Substitutions in a minibinder against Ditylenchus glutathione transferase

The target was glutathione transferase from Ditylenchus.

Target sequence: MSSSEKDHYKIIYFDVRARAEPSRLILVYAGQNFEDKRVQADEFPALKPALPFGQLPVLEVDHGRFVLTQSVAIARYLAEKYGLAGQTEEEKARVNELVDWHKDIFNSVMNYPSIKSGFASEMDEKTAYEKAFLPGIKKNFPIYQKLVEESKSGFLVGSGLTFVDFFVSDFLLTVKQLEPKLLSQYSGLEKYIEQVHSLPQIKEYVEKRKYTIE

Starting binder sequence: SREELLEEARRLARREAERLLKDNPDADFYLLRIFPSKDEESTEFTIEAWLYDEDGDAIEIVYFDVTV

Predicted complex (target, then binder):
């Protein structure tokens, strides 16, 4: 962090939590200021041709000196800078395994929340809920709960908080907001969401941030 | 009208998605997103088809265009 006085961060994403929130949470946890650029739906078509892969989120470091895309790559980059990527080589590997596994689940499940937030047009809501969302939760939430329990730290890995906790806890919050009765069947996960989101470094941010479904 | 163009685009997209489903033996169902053009008179639409296996896991995302 010898150049922290030159590290200016800008996160560019839609006006939701979703794929950008884990990176926002990393920066808040690390006490780092950042420009939180929110793109509206009617602004995106004009922006898209200038994006490296035509997609958001994007991280700009030092006013464009370094530009990084892909939500997990962005979060891992920041997590390594701020000590949230794991304590040992093997723990770092476990964290990477967990975030890759989580991303598969996120991709399979999140089309239903996207419909409910009003973003995804022309998707079949009933199919998204019954064939992807609900089965994905029933299959995987016991596994998330077991991982948190077995770590003995209150987080996904034994050493404590890592950046995968921001991905998973924010995803679980979206499910809690949409289907509170379904999430209540997994009391260990309800406790885990509170554990992460009440961390002193981020609690005020979480309480004051704009409400979004996803 | 724009609504009539969108409804025809949906029909064409579903037909193509059904064909993609038949061509992928691991796929069980699909979800579609249709991206309209800013030009309300455009007859060309970009489609994002998500293919899922029988367990509800997303296994493929396919992009294609339909012309009404």
């Amino acid at each position: 962090m010898s150049s922290s006085e030159k590290d200016h961060y800008k996160i560019i994403y839609f006006d939701v939590r979703a794929r950008a929130e884990p990176s926002r949470l990393i920066l808040v946890y690390a006490g780092q200021n950042f420009e939180d650029k929110r793109v509206q739906a009617d602004e995106f078509p004009a922006l898209k041709p200038a994006l490296p892969f035509g997609q958001l989120p994007v991280l700009e470091v030092d006013h464009g000196r370094f530009v990084l895309t892909q939500s997990v790559a962005i979060a891992r980059y920041l997590a390594e800078k701020y000590g949230l990527a794991g304590q040992t080589e093997e723990e770092k590997a476990r964290v990477n395994e967990l975030v890759d596994w989580h991303k598969d689940i996120f991709n399979s499940v999140m089309n239903y929340p996207s419909i409910k937030s009003g973003f995804a047009s022309e998707m079949d809501e009933k199919t998204a809920y019954e064939k992807a969302f609900l089965p994905g939760i029933k299959k995987n939430f016991p596994i998330y709960q077991k991982l948190v329990e077995e770590s003995k730290s209150g987080f996904l890995v034994g050493s404590g908080l890592t950046f995968v906790d921001f991905f998973v806890s924010d995803f679980l919050l979206t499910v809690k907001q949409l289907e509170p009765k379904l999430l209540s069947q997994y009391s260990g996960l309800e406790k885990y969401i509170e554990q992460v989101h009440s961390l002193p470094q981020i609690k005020e941010y979480v309480e004051k941030r704009k409400y979004t479904i996803e | 009208s724009r609504e009539e163009l969108l409804e025809e685009a949906r029909r064409l997209a579903r037909r193509e998605a059904e064909r993609l489903l038949k061509d992928n033996p691991d796929a069980d169902f699909y979800l579609l997103r249709i991206f309209p053009s800013k030009d309300e008179e455009s007859t060309e639409f970009t489609i994002e088809a998500w293919l899922y296996d029988e367990d509800g896991d997303a296994i493929e995302i396919v992009y294609f265009d339909v012309t009404v």

However plausible they seem, the structures and binding effects described here were computed, not measured.

1. With D28M, F29Y and I34N, the design ranked far lower than the starting binder, which remained the template. In the binder's first strand, Asp28 had grazed the target's Lys131, Phe29 had rested on Thr127 and Lys131, and Ile34 had lain against Glu122. The variant had no reliable placement, so the responsible substitution could not be identified.

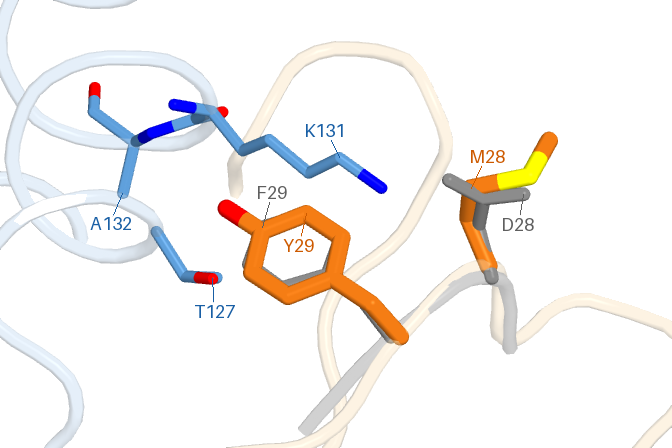
F29Y and D28M overlaid on the template's pose near target Thr127, Lys131 and Ala132, with old side chains gray, new ones orange and target residues blue. Dashes in these pictures mark polar contacts in a single prediction; the text counts only contacts that most of the models share.

2. Pairing F29Y with A58T also gave a far lower rank. The binder shifted: Tyr29 left the target's Thr127 and Lys131 and only brushed Met110. Its loop residue 58, previously touching Ser108 and hydrogen-bonded to it through the backbone, moved against the target's Phe14. The backbone hydrogen bond from binder Leu32 to target Met123 also disappeared, so the disruption reached beyond the substituted sites.

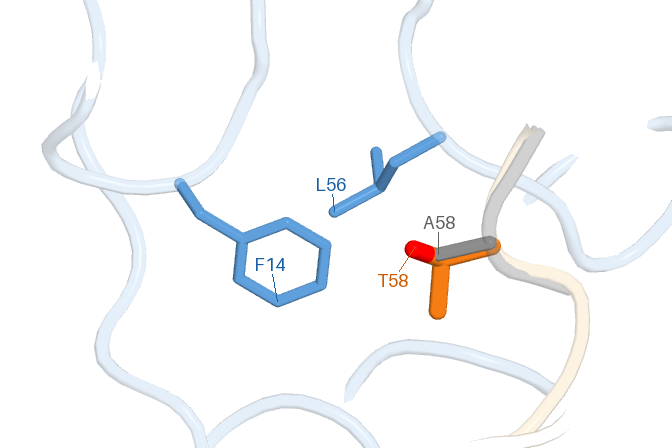
A58T near target Phe14 and Leu56, with the old binder overlaid on the new pose.

3. L31M and Y52I together ranked far lower. The binder's Leu31 had nestled among the target's Asn111, Met123, Asp124, Thr127 and Ala128. Tyr52, in its second strand, had covered target Ser108 and Ala132 and hydrogen-bonded to Asn111. No dependable pose emerged. Isoleucine lacks both tyrosine's ring and its hydroxyl, a possible cause, although the methionine may have contributed too.

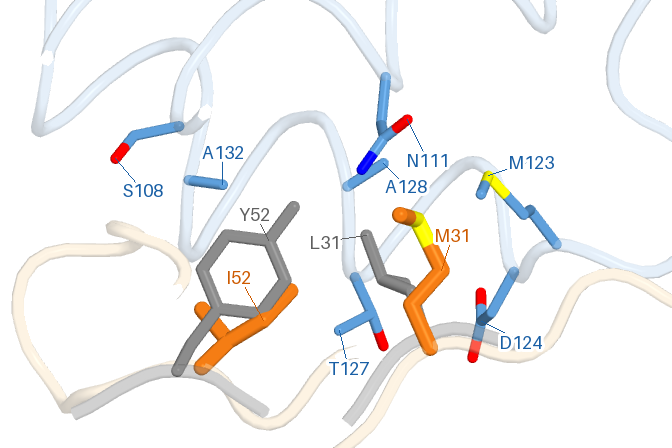
L31M and Y52I overlaid on the template's pose, near target Ser108, Asn111, Met123 and Ala132.

4. The design carrying L31F and I34V fell far below the template. The binder's Phe31 kept the target's Asn111 and Met123 but met Ile115 and Ser121 in place of Asp124, Thr127 and Ala128. Its shorter Val34 left Glu122 and just reached Ala120, while its Arg10 lost a salt bridge to Glu122. The ring may have fitted leucine's site poorly, but its effect was not separated from the valine's.

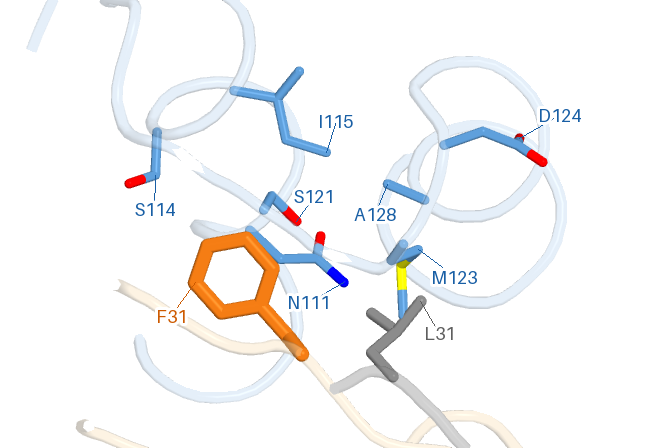
L31F with nearby target residues, including Asn111, Ile115, Ser121 and Met123.

5. On its own, F29T ranked lower. The binder's Phe29 had leaned on the target's Thr127 and Lys131, whereas threonine made no lasting contact and the binder adopted a different pose. A phenyl ring offers a broad face to the nonpolar stretch of a lysine side chain, and the short threonine probably could not replace that support.

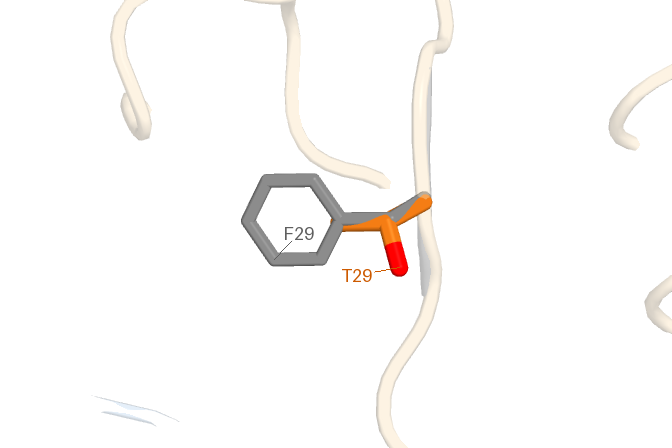
F29T with the old binder overlaid on the new pose and no target residue close enough to draw.

6. P36V ranked higher and became the template. Pro36, in the loop after the binder's first strand, had made no persistent contact. Valine lightly touched the target's helical residues Asp42 and Pro45, and the neighboring binder Ser37 settled against Pro45. Since valine's own contacts were faint, removing proline's backbone constraint may have helped by letting the loop approach the helix.

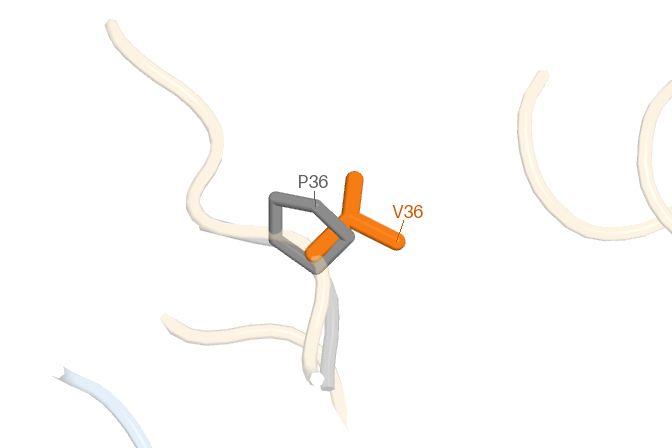
P36V with the old binder overlaid on the new pose and no target residue near enough to show.

7. Introducing A58R and Y63F left the design ranked far lower. In the template, binder Ala58 sat against target Asn107 and Ser108, while Tyr63, in the third strand, lay on Lys48 and Gln55. The variant could not be placed with confidence. A long, charged arginine might have crowded the loop's site, but loss of the tyrosine hydroxyl could also have mattered.

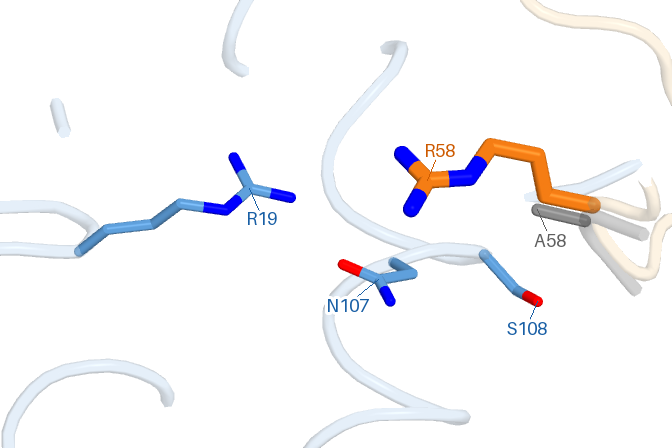
A58R beside target Arg19, Asn107 and Ser108.

8. The combination of L31A, V36I and D55N ranked far lower. The binder's small Ala31 retained the target's Met123 but lost Asn111, Thr127 and Ala128. In the binder's loops, Ile36 and Asn55 made only glancing contacts, like their predecessors. Binder Tyr52 also lost its hydrogen bond to target Asn111. Underfilling the site at position 31 seemed the likeliest cause, though it was not isolated.

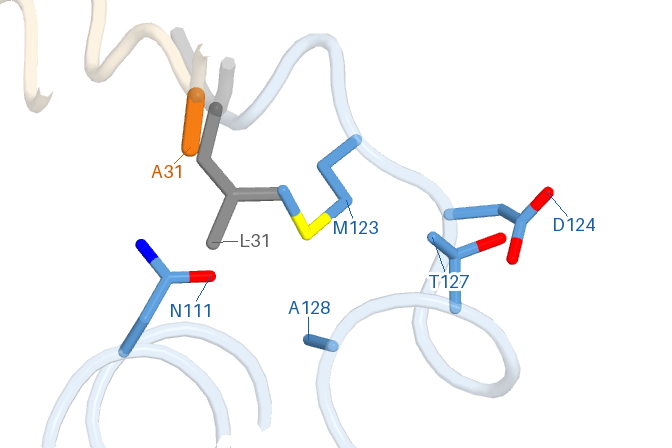
L31A near target Asn111, Met123, Asp124, Thr127 and Ala128.

9. R33M with A58N ranked higher, and both were carried into the new template. In the binder's first strand, Met33 kept arginine's contacts with the target's Phe119 and Ala120 and added Met123. An uncharged, flexible side chain plausibly suited this nonpolar loop. Binder Asn58 preserved alanine's contacts with Asn107 and Ser108, including the backbone hydrogen bond, while binder Phe35 gained Ala41 and Phe119. Neither substitution could be credited alone.

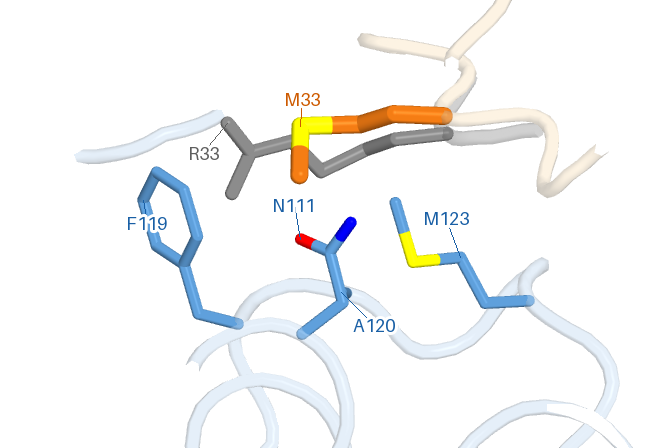
R33M beside target Asn111, Phe119, Ala120 and Met123.

10. F35W and W50Y left the rank about the same, and the template was kept. Like phenylalanine, binder Trp35 lay in a hydrophobic patch formed by the target's Phe14, Ala41, Phe44, Pro45 and Phe119. In the second strand, the smaller Tyr50 held target Asn111 but lost Asn107. Binder Arg10 gained contact with Glu122, and Tyr52 a hydrogen bond to the Ser108 backbone, perhaps offsetting that loss.

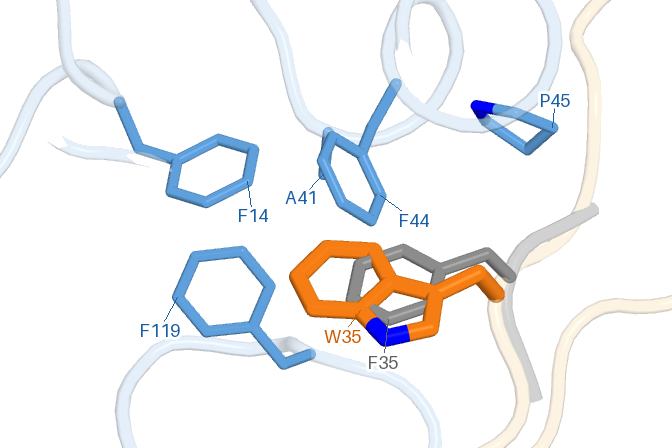
F35W among target Phe14, Ala41, Phe44, Pro45 and Phe119.

11. D26L, together with F35W and W50Y, again ranked roughly level with the template and was not kept. Neither aspartate nor leucine at binder loop position 26 made steady contact with the target, and the aromatic substitutions behaved as in the previous design. Exchanging charge for hydrophobic surface away from the interface apparently mattered little.

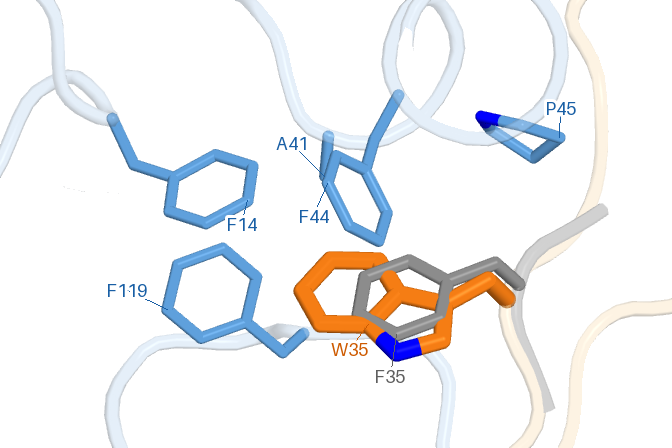
F35W in the D26L and W50Y background, with target Phe14, Ala41, Phe44, Pro45 and Phe119.

12. A far lower rank followed I34V and F35Q. The binder's Gln35 lost all of phenylalanine's regular contacts with the hydrophobic patch, and Val34 only skimmed the target's Glu122. The salt bridge between binder Lys38 and target Glu43 also vanished. A polar amide was probably a poor partner for the target's phenyl rings, although shortening residue 34 may have added to the cost.

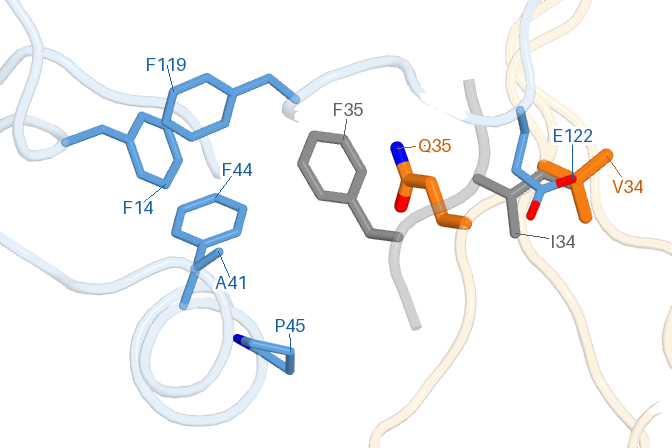
F35Q and I34V near target Phe14, Phe44, Phe119 and Glu122.

13. I34K, W50L and N58Y produced a design that ranked far lower. Binder Ile34 had contacted the target's Glu122, Trp50 had spanned Asn107 and Asn111, and Asn58 had adjoined Asn107 and Ser108. With no trustworthy pose, there was no evidence that the lysine paired with Glu122. Losing the ring at position 50 or adding one at position 58 could each have disturbed the fit against the target helix.

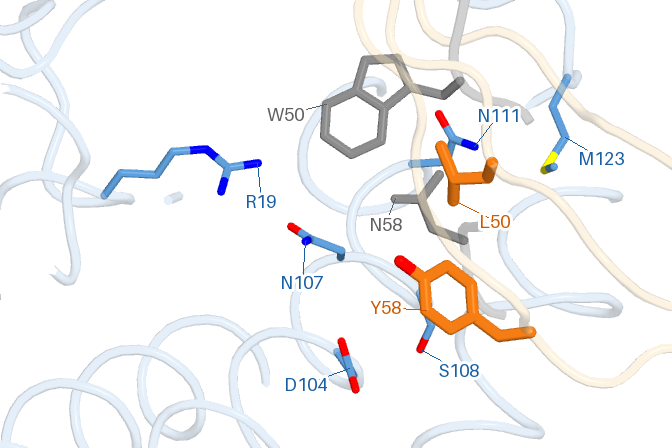
W50L and N58Y with nearby target residues, including Asn107, Ser108 and Asn111.

14. F35W by itself ranked about even with the template, which stayed in place. The binder's tryptophan met the same target residues as phenylalanine: Phe14, Ala41, Phe44, Pro45 and Phe119. The patch appeared to accept either aromatic side chain without rewarding the larger one.

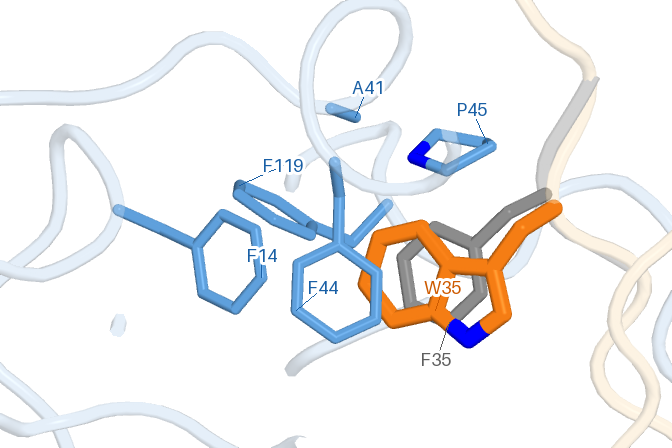
F35W as a single substitution, beside target Phe14, Ala41, Phe44, Pro45 and Phe119.

15. The single substitution Y63N ranked lower. The binder's Tyr63 had rested on the target's Gln55, whereas asparagine barely reached Gln55 and Lys48. Binder Phe35 also lost contact with Ala41. The short amide probably lacked the reach and flat surface with which tyrosine supported this part of the interface.

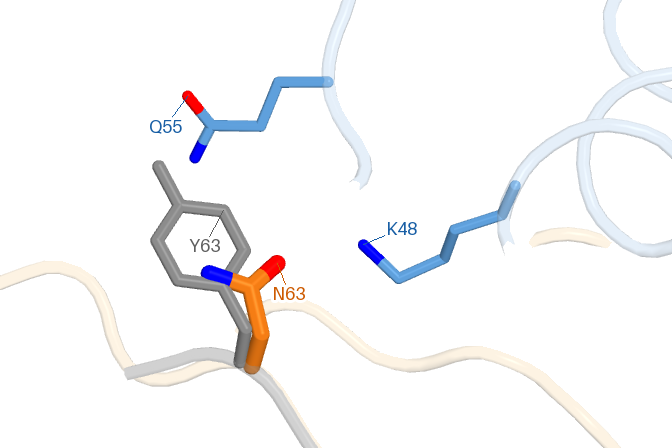
Y63N near target Lys48 and Gln55.

16. With F35W, T46P and A49V, the design ranked higher and replaced the template. In the binder's second strand, Pro46 kept threonine's contact with target Lys48 and added Pro45, which binder Trp35 no longer touched. Val49, like alanine, had no stable target contact. Binder Arg10 and Arg14 engaged Glu122, the latter through a salt bridge, while Met33 lost Met123. Because F35W alone had been neutral, the gain probably involved proline's nonpolar contact, an indirect effect of valine, or the combination.

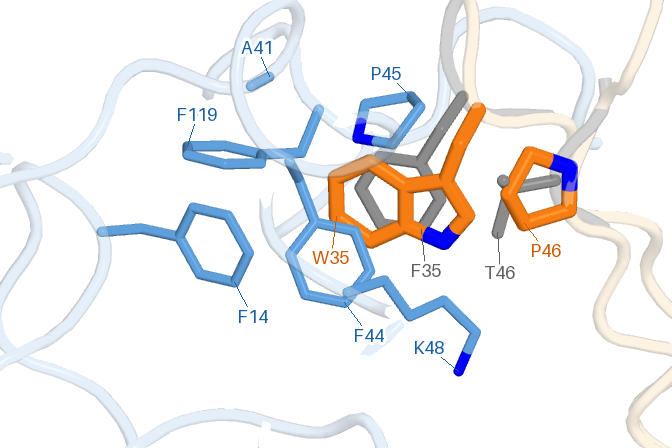
F35W and T46P near target Phe14, Phe44, Pro45, Lys48 and Phe119.

17. F29M, L31V and Y52E ranked far lower and yielded no credible pose. The binder's Phe29 and Leu31 had together covered the target's surface from Met123 to Lys131, and Tyr52 had lain on Ser108 and Ala132 while hydrogen-bonding to Asn111. Removing both rings, shortening the leucine and adding a charge may have undone this cluster, but the individual effects were unresolved.

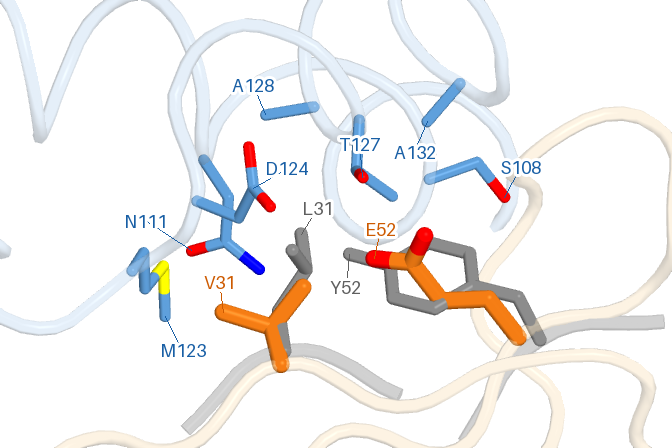
L31V and Y52E overlaid on the template's pose, near target Ser108, Asn111, Met123 and Ala132.

The best overall was design 16, which carried R33M, F35W, P36V, T46P, A49V and A58N. It ranked far higher than the starting binder, and its interface was predicted with confidence.

Final binder sequence: SREELLEEARRLARREAERLLKDNPDADFYLLMIWVSKDEESTEFPIEVWLYDEDGDNIEIVYFDVTV

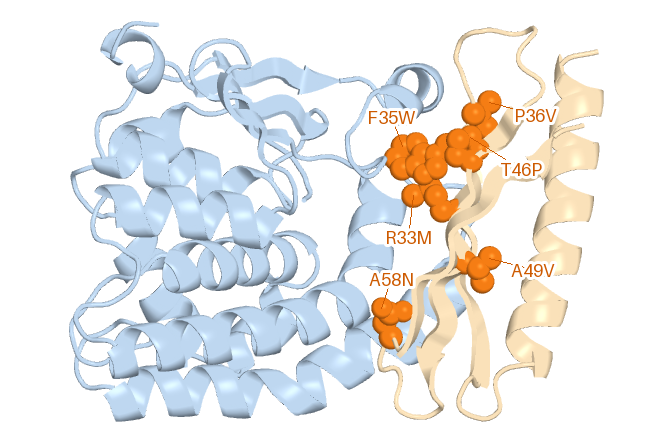
The whole final complex, with the target pale blue, the binder pale orange and side chains that differ from the start as orange spheres.

The predictions favor a binder that presents nonpolar and aromatic side chains from its strands. Position 35 suits phenylalanine or tryptophan, facing the target's Phe14, Ala41, Phe44 and Phe119. Phe29 against target Thr127 and Lys131, and Tyr63 against Gln55, are worth keeping, since a small polar replacement at either lowered the rank. Binder Leu31, Ile34 and Tyr52 also appear important: every design that altered one ranked far lower, though always with other substitutions present. Position 50 tolerated tyrosine as well as tryptophan beside target Asn111.

Around this core, the predictions favor valine over proline at binder position 36. With less certain individual credit, they support Met33 against target Phe119 and Ala120, Pro46 against Pro45 and Lys48, and Asn58 beside Asn107 and Ser108. Charged partners complete the modelled interface, with binder Arg10 and Arg14 paired to target Glu122, Lys38 to Glu43, and Asp57 to Lys139.

The changes to avoid, on these predictions, are small or polar replacements for the contacting aromatic residues and any resizing of Leu31. Threonine, arginine and tyrosine at binder position 58 also warrant caution, as each appeared only in combinations that ranked far lower.